The target was a DUF4351 domain-containing protein from Cyanophyceae.

Target sequence: MPYITSIERRAMARGELQGRLESARENVIEVLKTRFEVVPQSMVEVINELNDLSVLKTLHRQAITIASLSDFQGFISSIRSEPEQS

Starting binder sequence: SDDDDGEIYDYDEEEARAIRRMLSRLMRIIEARMEALARSPEAGSPAGRREKRRLMRLLIRVVRLMLKYQRNRMSLERIERMARRIARELQ

Here is the predicted structure of the unmutated complex.
Amino acid sequence: MPYITSIERRAMARGELQGRLESARENVIEVLKTRFEVVPQSMVEVINELNDLSVLKTLHRQAITIASLSDFQGFISSIRSEPEQS
Amino acid sequence: SDDDDGEIYDYDEEEARAIRRMLSRLMRIIEARMEALARSPEAGSPAGRREKRRLMRLLIRVVRLMLKYQRNRMSLERIERMARRIARELQ
């Protein structure tokens, strides 16, 4: 058997993605704890529910640059809100 | 809590990936401009603070689209239309 099947390759990629997601979440939370000391558990839970690396990288950058934990909470709330009523 | 909500869209896989790439690109462009602004002499000025708020609002809009995409809660056509509007506002 000389080659990895398509199904096996997809499963390996999924595992690698999950590992990257976990690391990205930890990076955001670590910055917040370092900067603000007290991070609400509800905020941690929201961050841990995010499943897109691009979004988590954006949150990481915001956690580094944002002025206050209150502003970060506002950012989190804003990205989860419905902007339009249909 | 996902069982009883509104409409969930069925995405064509290749179209969905193209839309995701467009959203990711917009996020990177906006963030690059925020970085450039932060390095500029105007970063702390009233004009710089206004521009930072503008870029932040645009970033929030793109991230909202990415989250709706991830949850299939908006059609790809609508996502694309809204993303193109954000791109025009960024220029």
């Amino acid at each position: 058997m000389p080659y990895i099947t398509s199904i096996e390759r997809r499963a390996m990629a999924r595992g690698e993605l999950q590992g990257r997601l976990e690391s990205a979440r930890e990076n955001v939370i670590e910055v917040l704890k370092t900067r603000f000391e007290v991070v609400p558990q509800s905020m941690v839970e929201v961050i841990n529910e995010l499943n897109d690396l691009s979004v988590l990288k954006t949150l990481h950058r915001q956690a580094i640059t944002i002025a206050s934990l209150s502003d970060f909470q506002g950012f989190i709330s804003s990205i989860r809100s419905e902007p339009e009523q249909s | 809590s996902d069982d009883d909500d509104g409409e969930i869209y069925d995405y064509d896989e290749e179209e969905a990936r193209a839309i995701r790439r467009m959203l990711s690109r917009l996020m990177r462009i906006i963030e690059a401009r925020m970085e450039a602004l932060a390095r500029s002499p105007e970063a702390g000025s009233p004009a710089g603070r206004r521009e930072k708020r503008r870029l932040m609002r645009l970033l929030i809009r793109v991230v909202r689209l990415m989250l709706k995409y991830q949850r299939n809660r908006m059609s790809l056509e609508r996502i694309e239309r809204m993303a193109r509007r954000i791109a025009r506002e960024l220029q």

All structures and effects described here were computed, so they are plausible predictions that no experiment has checked.

Our first step made four changes to the binder: R20M, M56G, I60V and R78G. Per the model, they probably lowered affinity sharply. Binder R20, on helix 2, had formed a salt bridge with target D52, and R78, on helix 4, a hydrogen bond with target S86. On helix 3, M56 had rested against target Q62 and F75, and I60 against target F75, S78 and I79. The variant could not be placed reliably, and no single change could be blamed. The start remained the reference, meaning the best design so far, on which each step was built.

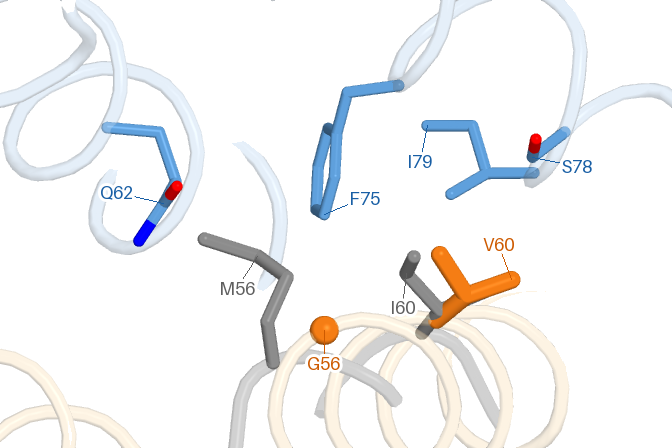
Binder changes I60V and M56G near target Q62, F75, S78 and I79, with old side chains gray, new ones orange and target residues blue. Here and below, any dashes link polar atoms that lie close in one sampled model; the discussion ignores those that don't recur across predictions.

Step two paired K52D with L67A, both on helix 3. Carrying these, the binder was predicted to attach far less firmly, and neither was kept. Binder K52 had no lasting contact, whereas L67 had leaned on target I79. No dependable complex emerged, but alanine plausibly left that hydrophobic spot uncovered, and the charge reversal may also have mattered.

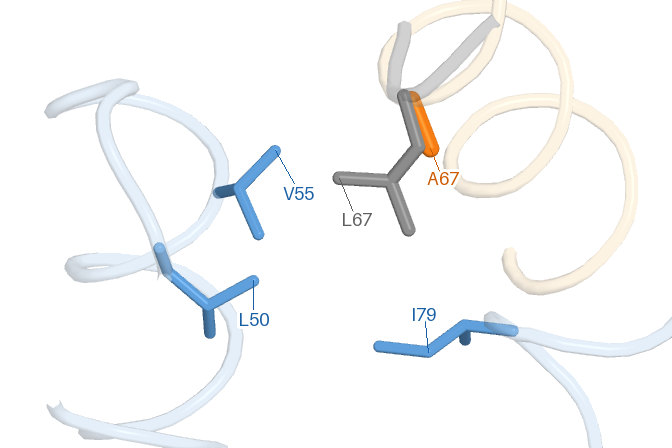
L67A overlaid on the reference pose, beside target L50, V55 and I79.

Step three was R64M alone, on helix 3. It appeared to impair predicted binding severely and was dropped. The arginine had lain against target I79 while hydrogen bonding to the backbone of target S78. Methionine offers a greasy chain but cannot donate that bond, a likely reason for the loss, although the variant's position was uncertain.

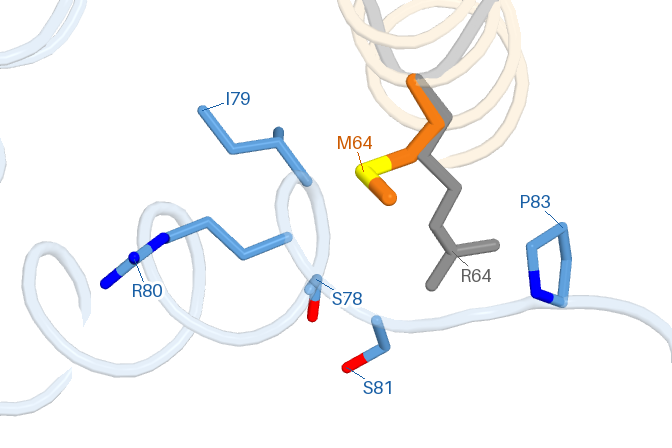
R64M overlaid on the reference pose, beside target S78, I79, R80, S81 and P83.

Step four combined S24E on helix 2 with Q70A on helix 3. According to the model, the pair probably boosted affinity. Glutamate preserved the serine's hydrogen bond to target S54, while alanine gave up the glutamine's packing against target N51 and only grazed D52. A charged acceptor may suit the S54 hydroxyl better, but the changes were not separated. This became the reference.

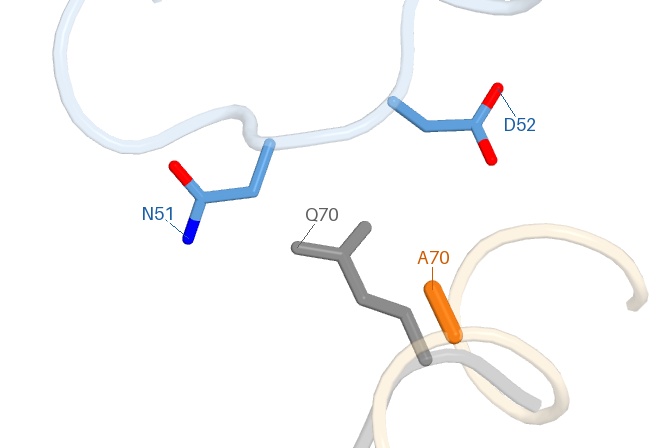
Q70A beside target N51 and D52.

Step five introduced L59A on helix 3. With it, the binder was expected to hold on far more weakly, so leucine stayed. That leucine had covered target T58 and F75. The model found no trustworthy arrangement for the variant, presumably because a lone methyl group could not fill the space beside the aromatic ring.

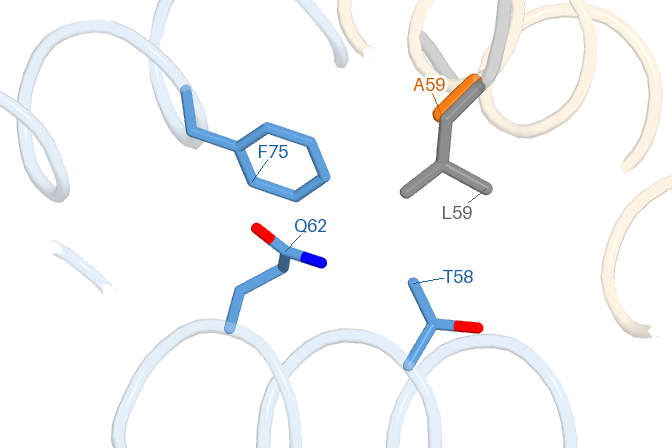
L59A overlaid on the reference pose, beside target T58, Q62 and F75.

Step six, M27L on helix 2, appeared to improve modelled binding and was carried forward. Leucine sat against target S54, as methionine had. Elsewhere, binder R20 gained a hydrogen bond to S54, while binder E35 lost its salt bridge with target R61 and binder M66 its contact with target D52. The less flexible leucine may have helped seat the helix, though these mixed shifts gave no clear explanation.

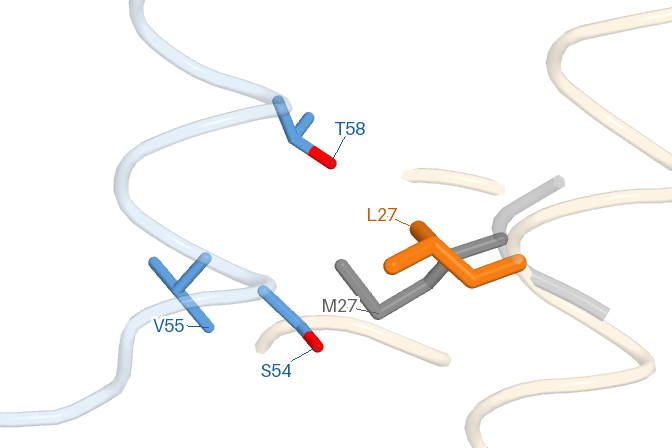
M27L beside target S54, V55 and T58.

Step seven brought V63L and A70Q to helix 3. Per the model, they probably raised affinity, and both entered the reference. Valine had touched target V55 and I79, and the longer leucine reached T58 and F75 too. The restored glutamine lay against target N51 and hydrogen bonded to its backbone, while binder L27 eased away from target S54. Fuller coverage of the hydrophobic patch was a plausible cause, but either change could have contributed.

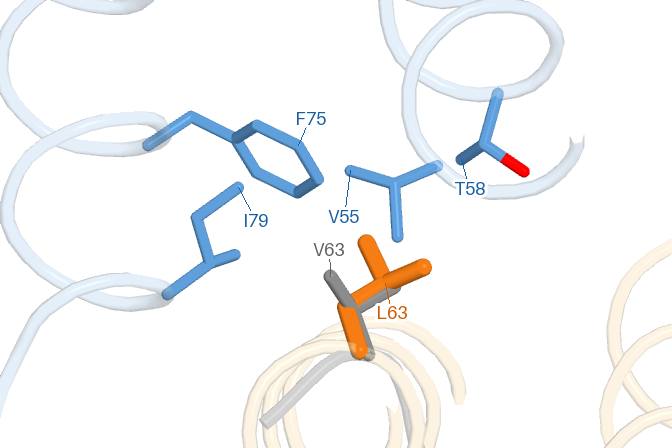
V63L among target V55, T58, F75 and I79.

Step eight tried L27S with L67F. Carrying both, the binder was predicted to attach much less firmly, and the reference stood. Binder L27 had only brushed target S54 and T58, while L67 had nestled against target V55 and I79. With no reliable structure, we could only infer that the ring crowded this site or that serine unsettled helix 2.

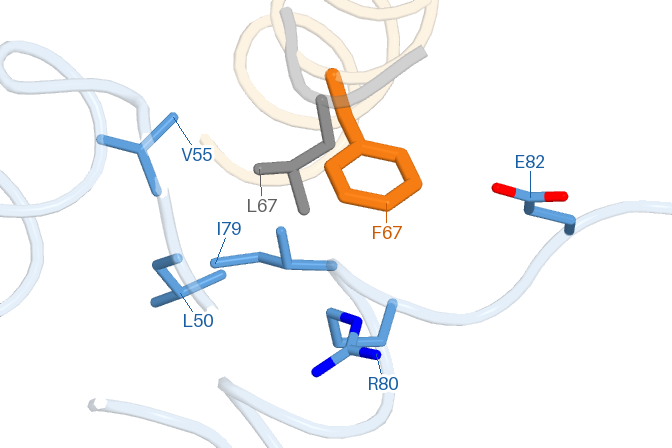
L67F beside target L50, V55, I79, R80 and E82.

Step nine, L63A with M82K, appeared to harm computed binding greatly and was set aside. Binder L63 had spanned target V55, T58, F75 and I79, whereas M82, on helix 4, had merely skimmed target P83 and E84. Hollowing out the middle of the interface seemed the likelier cause, though the variant had no settled placement.

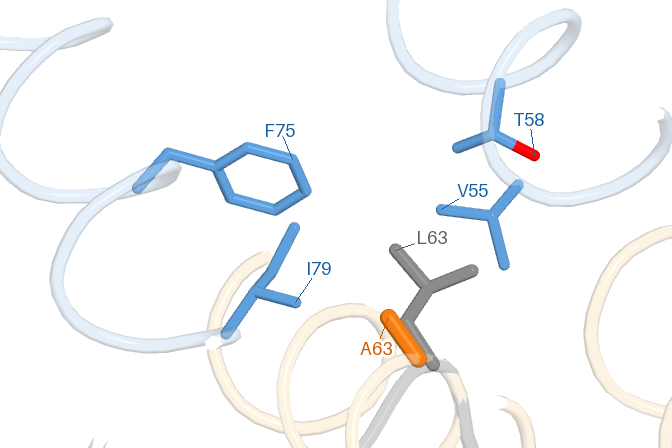
L63A among target V55, T58, F75 and I79.

Step ten made E24H, E31Y, L63Y and Q70H together. By the model's account, affinity probably fell steeply, and none was retained. Binder E24 had hydrogen bonded to target S54, and Q70 to the backbone of target N51. Binder E31, on helix 2, had offered a hydrogen bond to target T58 and a salt bridge to R61. Rings may have disrupted these links and overfilled the space around binder position 63, but there was no credible complex to inspect.

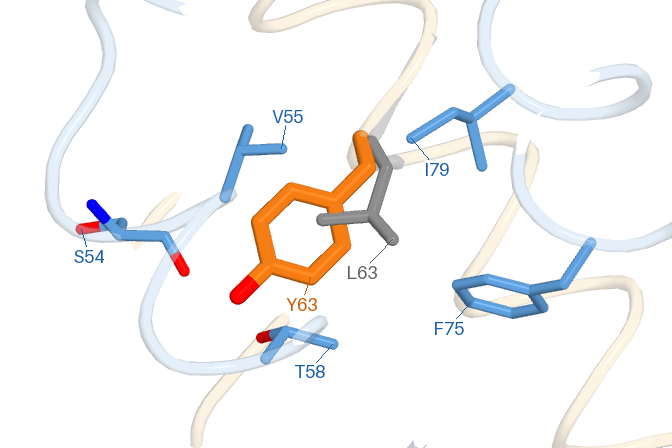
L63Y overlaid on the reference pose, among target S54, V55, T58, F75 and I79.

Step eleven joined L63Q to R64Y. With these, the binder was expected to attach far less firmly, leaving the reference unchanged. The new contacts could not be established. Glutamine would put a polar amide on the hydrophobic patch, and tyrosine might miss the arginine's bond to the backbone of target S78, so both were suspect.

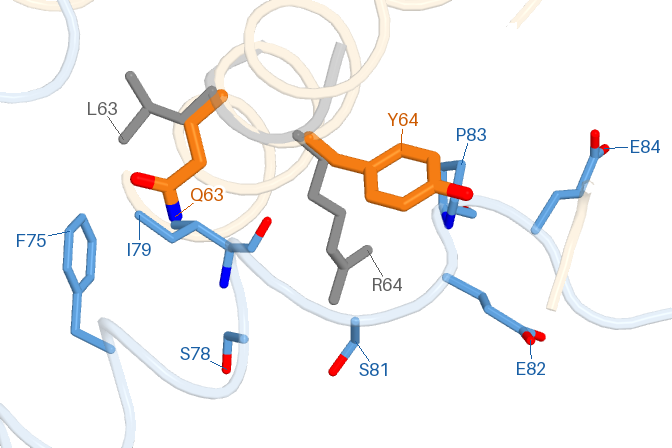
L63Q and R64Y overlaid on the reference pose, near target F75, S78, I79 and S81 through E84.

Step twelve, E24D with I60M, appeared to impair predicted binding and was not adopted. The shorter aspartate lost the hydrogen bond to target S54. Methionine kept the isoleucine's contacts with target F75 and I79 but not S78, and binder Q70 lost its bond to the backbone of target N51. Even within a chemical family, reach and shape seemed to matter.

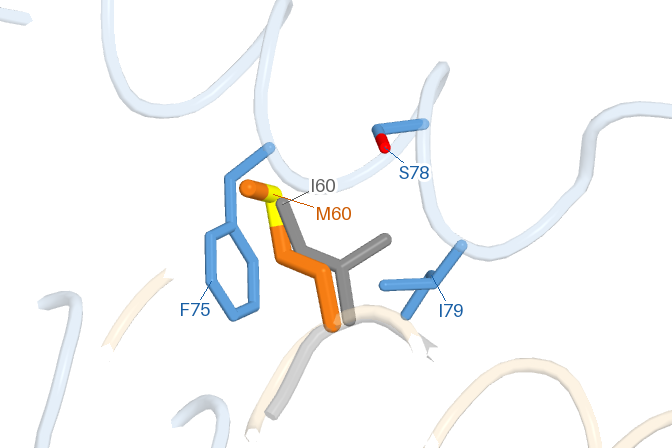
I60M beside target F75, S78 and I79.

Step thirteen combined D5E, K52R, M66L and N72G. Per the model, the set probably lowered affinity, so the reference held. On helix 3, binder M66 had touched target S54 and V55, and leucine kept only V55. The new R52 scarcely reached target Q62, while binder positions 5, on helix 1, and 72, in a loop, had no stable contact before or after. The contacts did not clearly explain the decline.

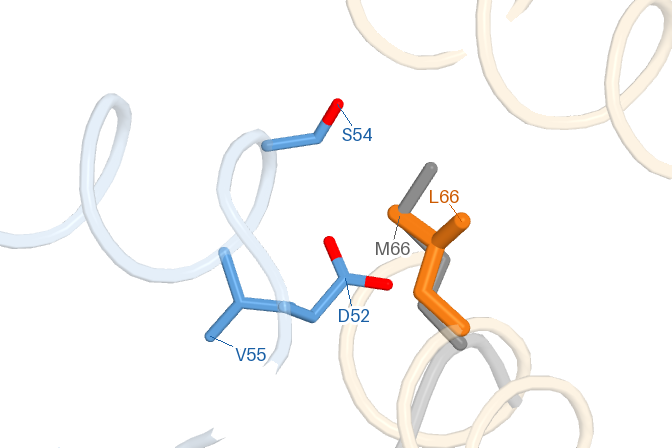
M66L beside target D52, S54 and V55.

Step fourteen tried M34L, L59M, L67I and M82K. Carrying them, the binder was predicted to attach less firmly, and the set was discarded. Binder M59 added target Q62 to the old contacts, and I67 added target L50, while binder positions 34 and 82 lost their faint touches. Binder E31 stopped packing against target R61, and binder R71 came close to target R80. Repulsion between those two arginines, R71 and R80, may have offset the extra packing.

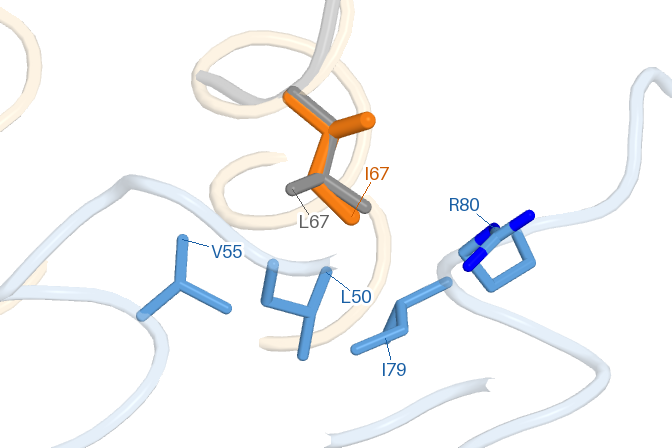
L67I beside target L50, V55, I79 and R80.

Step fifteen brought together R28A, M66L, R71A and M82K. They appeared to improve modelled binding and gave a new reference. Binder L66 again kept target V55 and let go of S54, and the other new side chains had no persistent contact. Binder E31 lost its packing against target R61, and Q70 its bond to the backbone of target N51, so contacts did not account for the gain. Removing arginines perhaps eased repulsion from the target's positive residues. Since M66L and M82K had also appeared in poorer variants, neither could be credited alone.

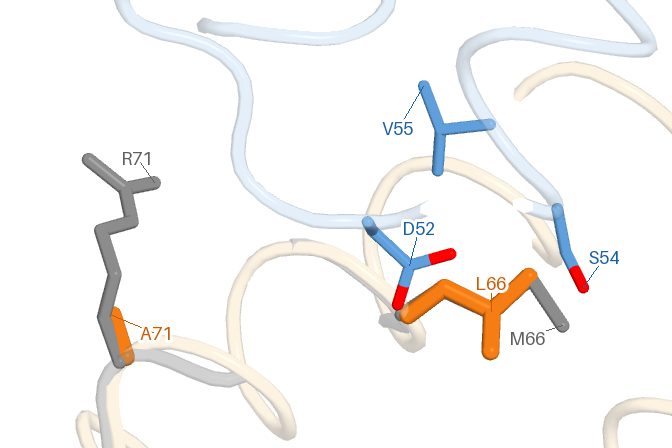
M66L and R71A, shown with target D52, S54 and V55.

Step sixteen paired L63A with L67I. According to the model, they probably reduced affinity, and the reference stayed. Alanine retained target I79 but lost V55, T58 and F75, while isoleucine held target V55 and I79 but lost R80. A new salt bridge from binder K68 to target E82 apparently could not make up for the thinner packing.

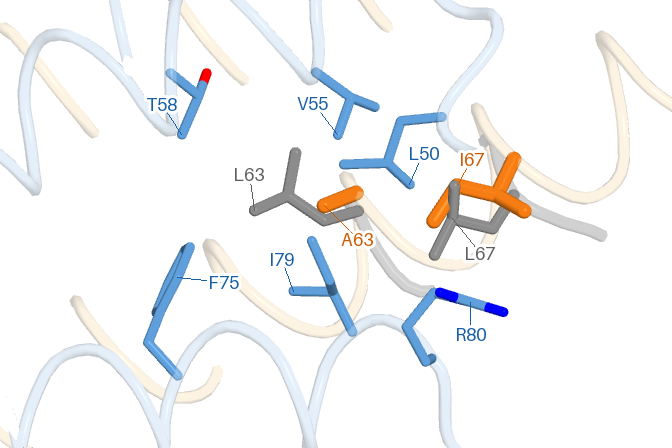
L67I and L63A near target L50, V55, T58, F75, I79 and R80.

The best design overall came from step fifteen and ranked far above the start in the predictions. It carried S24E, M27L, R28A, V63L, M66L, R71A and M82K.

Final binder sequence: SDDDDGEIYDYDEEEARAIRRMLERLLAIIEARMEALARSPEAGSPAGRREKRRLMRLLIRVLRLLLKYQANRMSLERIERKARRIARELQ

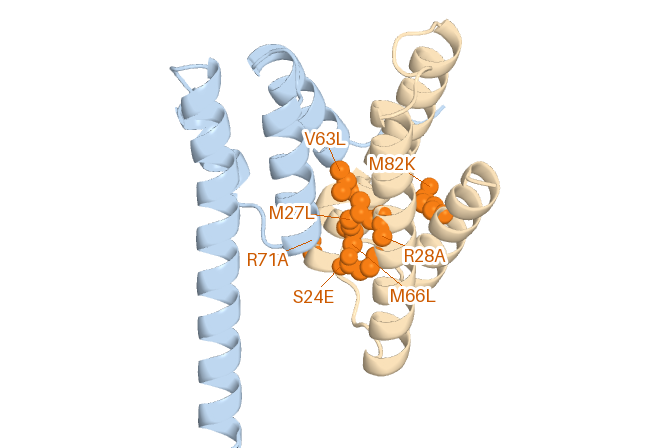
The whole final complex, with the target pale blue, the binder pale orange and side chains that differ from the start as orange spheres.

So what did this target want? The predictions favored an aliphatic face on binder helix 3 covering target V55, T58, F75 and I79. That meant leucine at binder positions 59, 63 and 67 and isoleucine at 60, flanked by M56 and L66. Around that core, they favored polar side chains with enough reach: binder R64 for the backbone of target S78 and S81, R20 for target D52 and S54, E24 for target S54, and E31 for target T58. Leucine was preferred to methionine at binder position 27, and Q70 rested against target N51 and D52.

The clearest things to avoid, each tested alone, were cutting binder L59 down to alanine and replacing R64 with methionine. Evidence from combined changes also argued against tiny, polar or aromatic residues at binder position 63, against alanine, phenylalanine or isoleucine at 67, against shortening E24 and, more tentatively, against positive charge near target R80.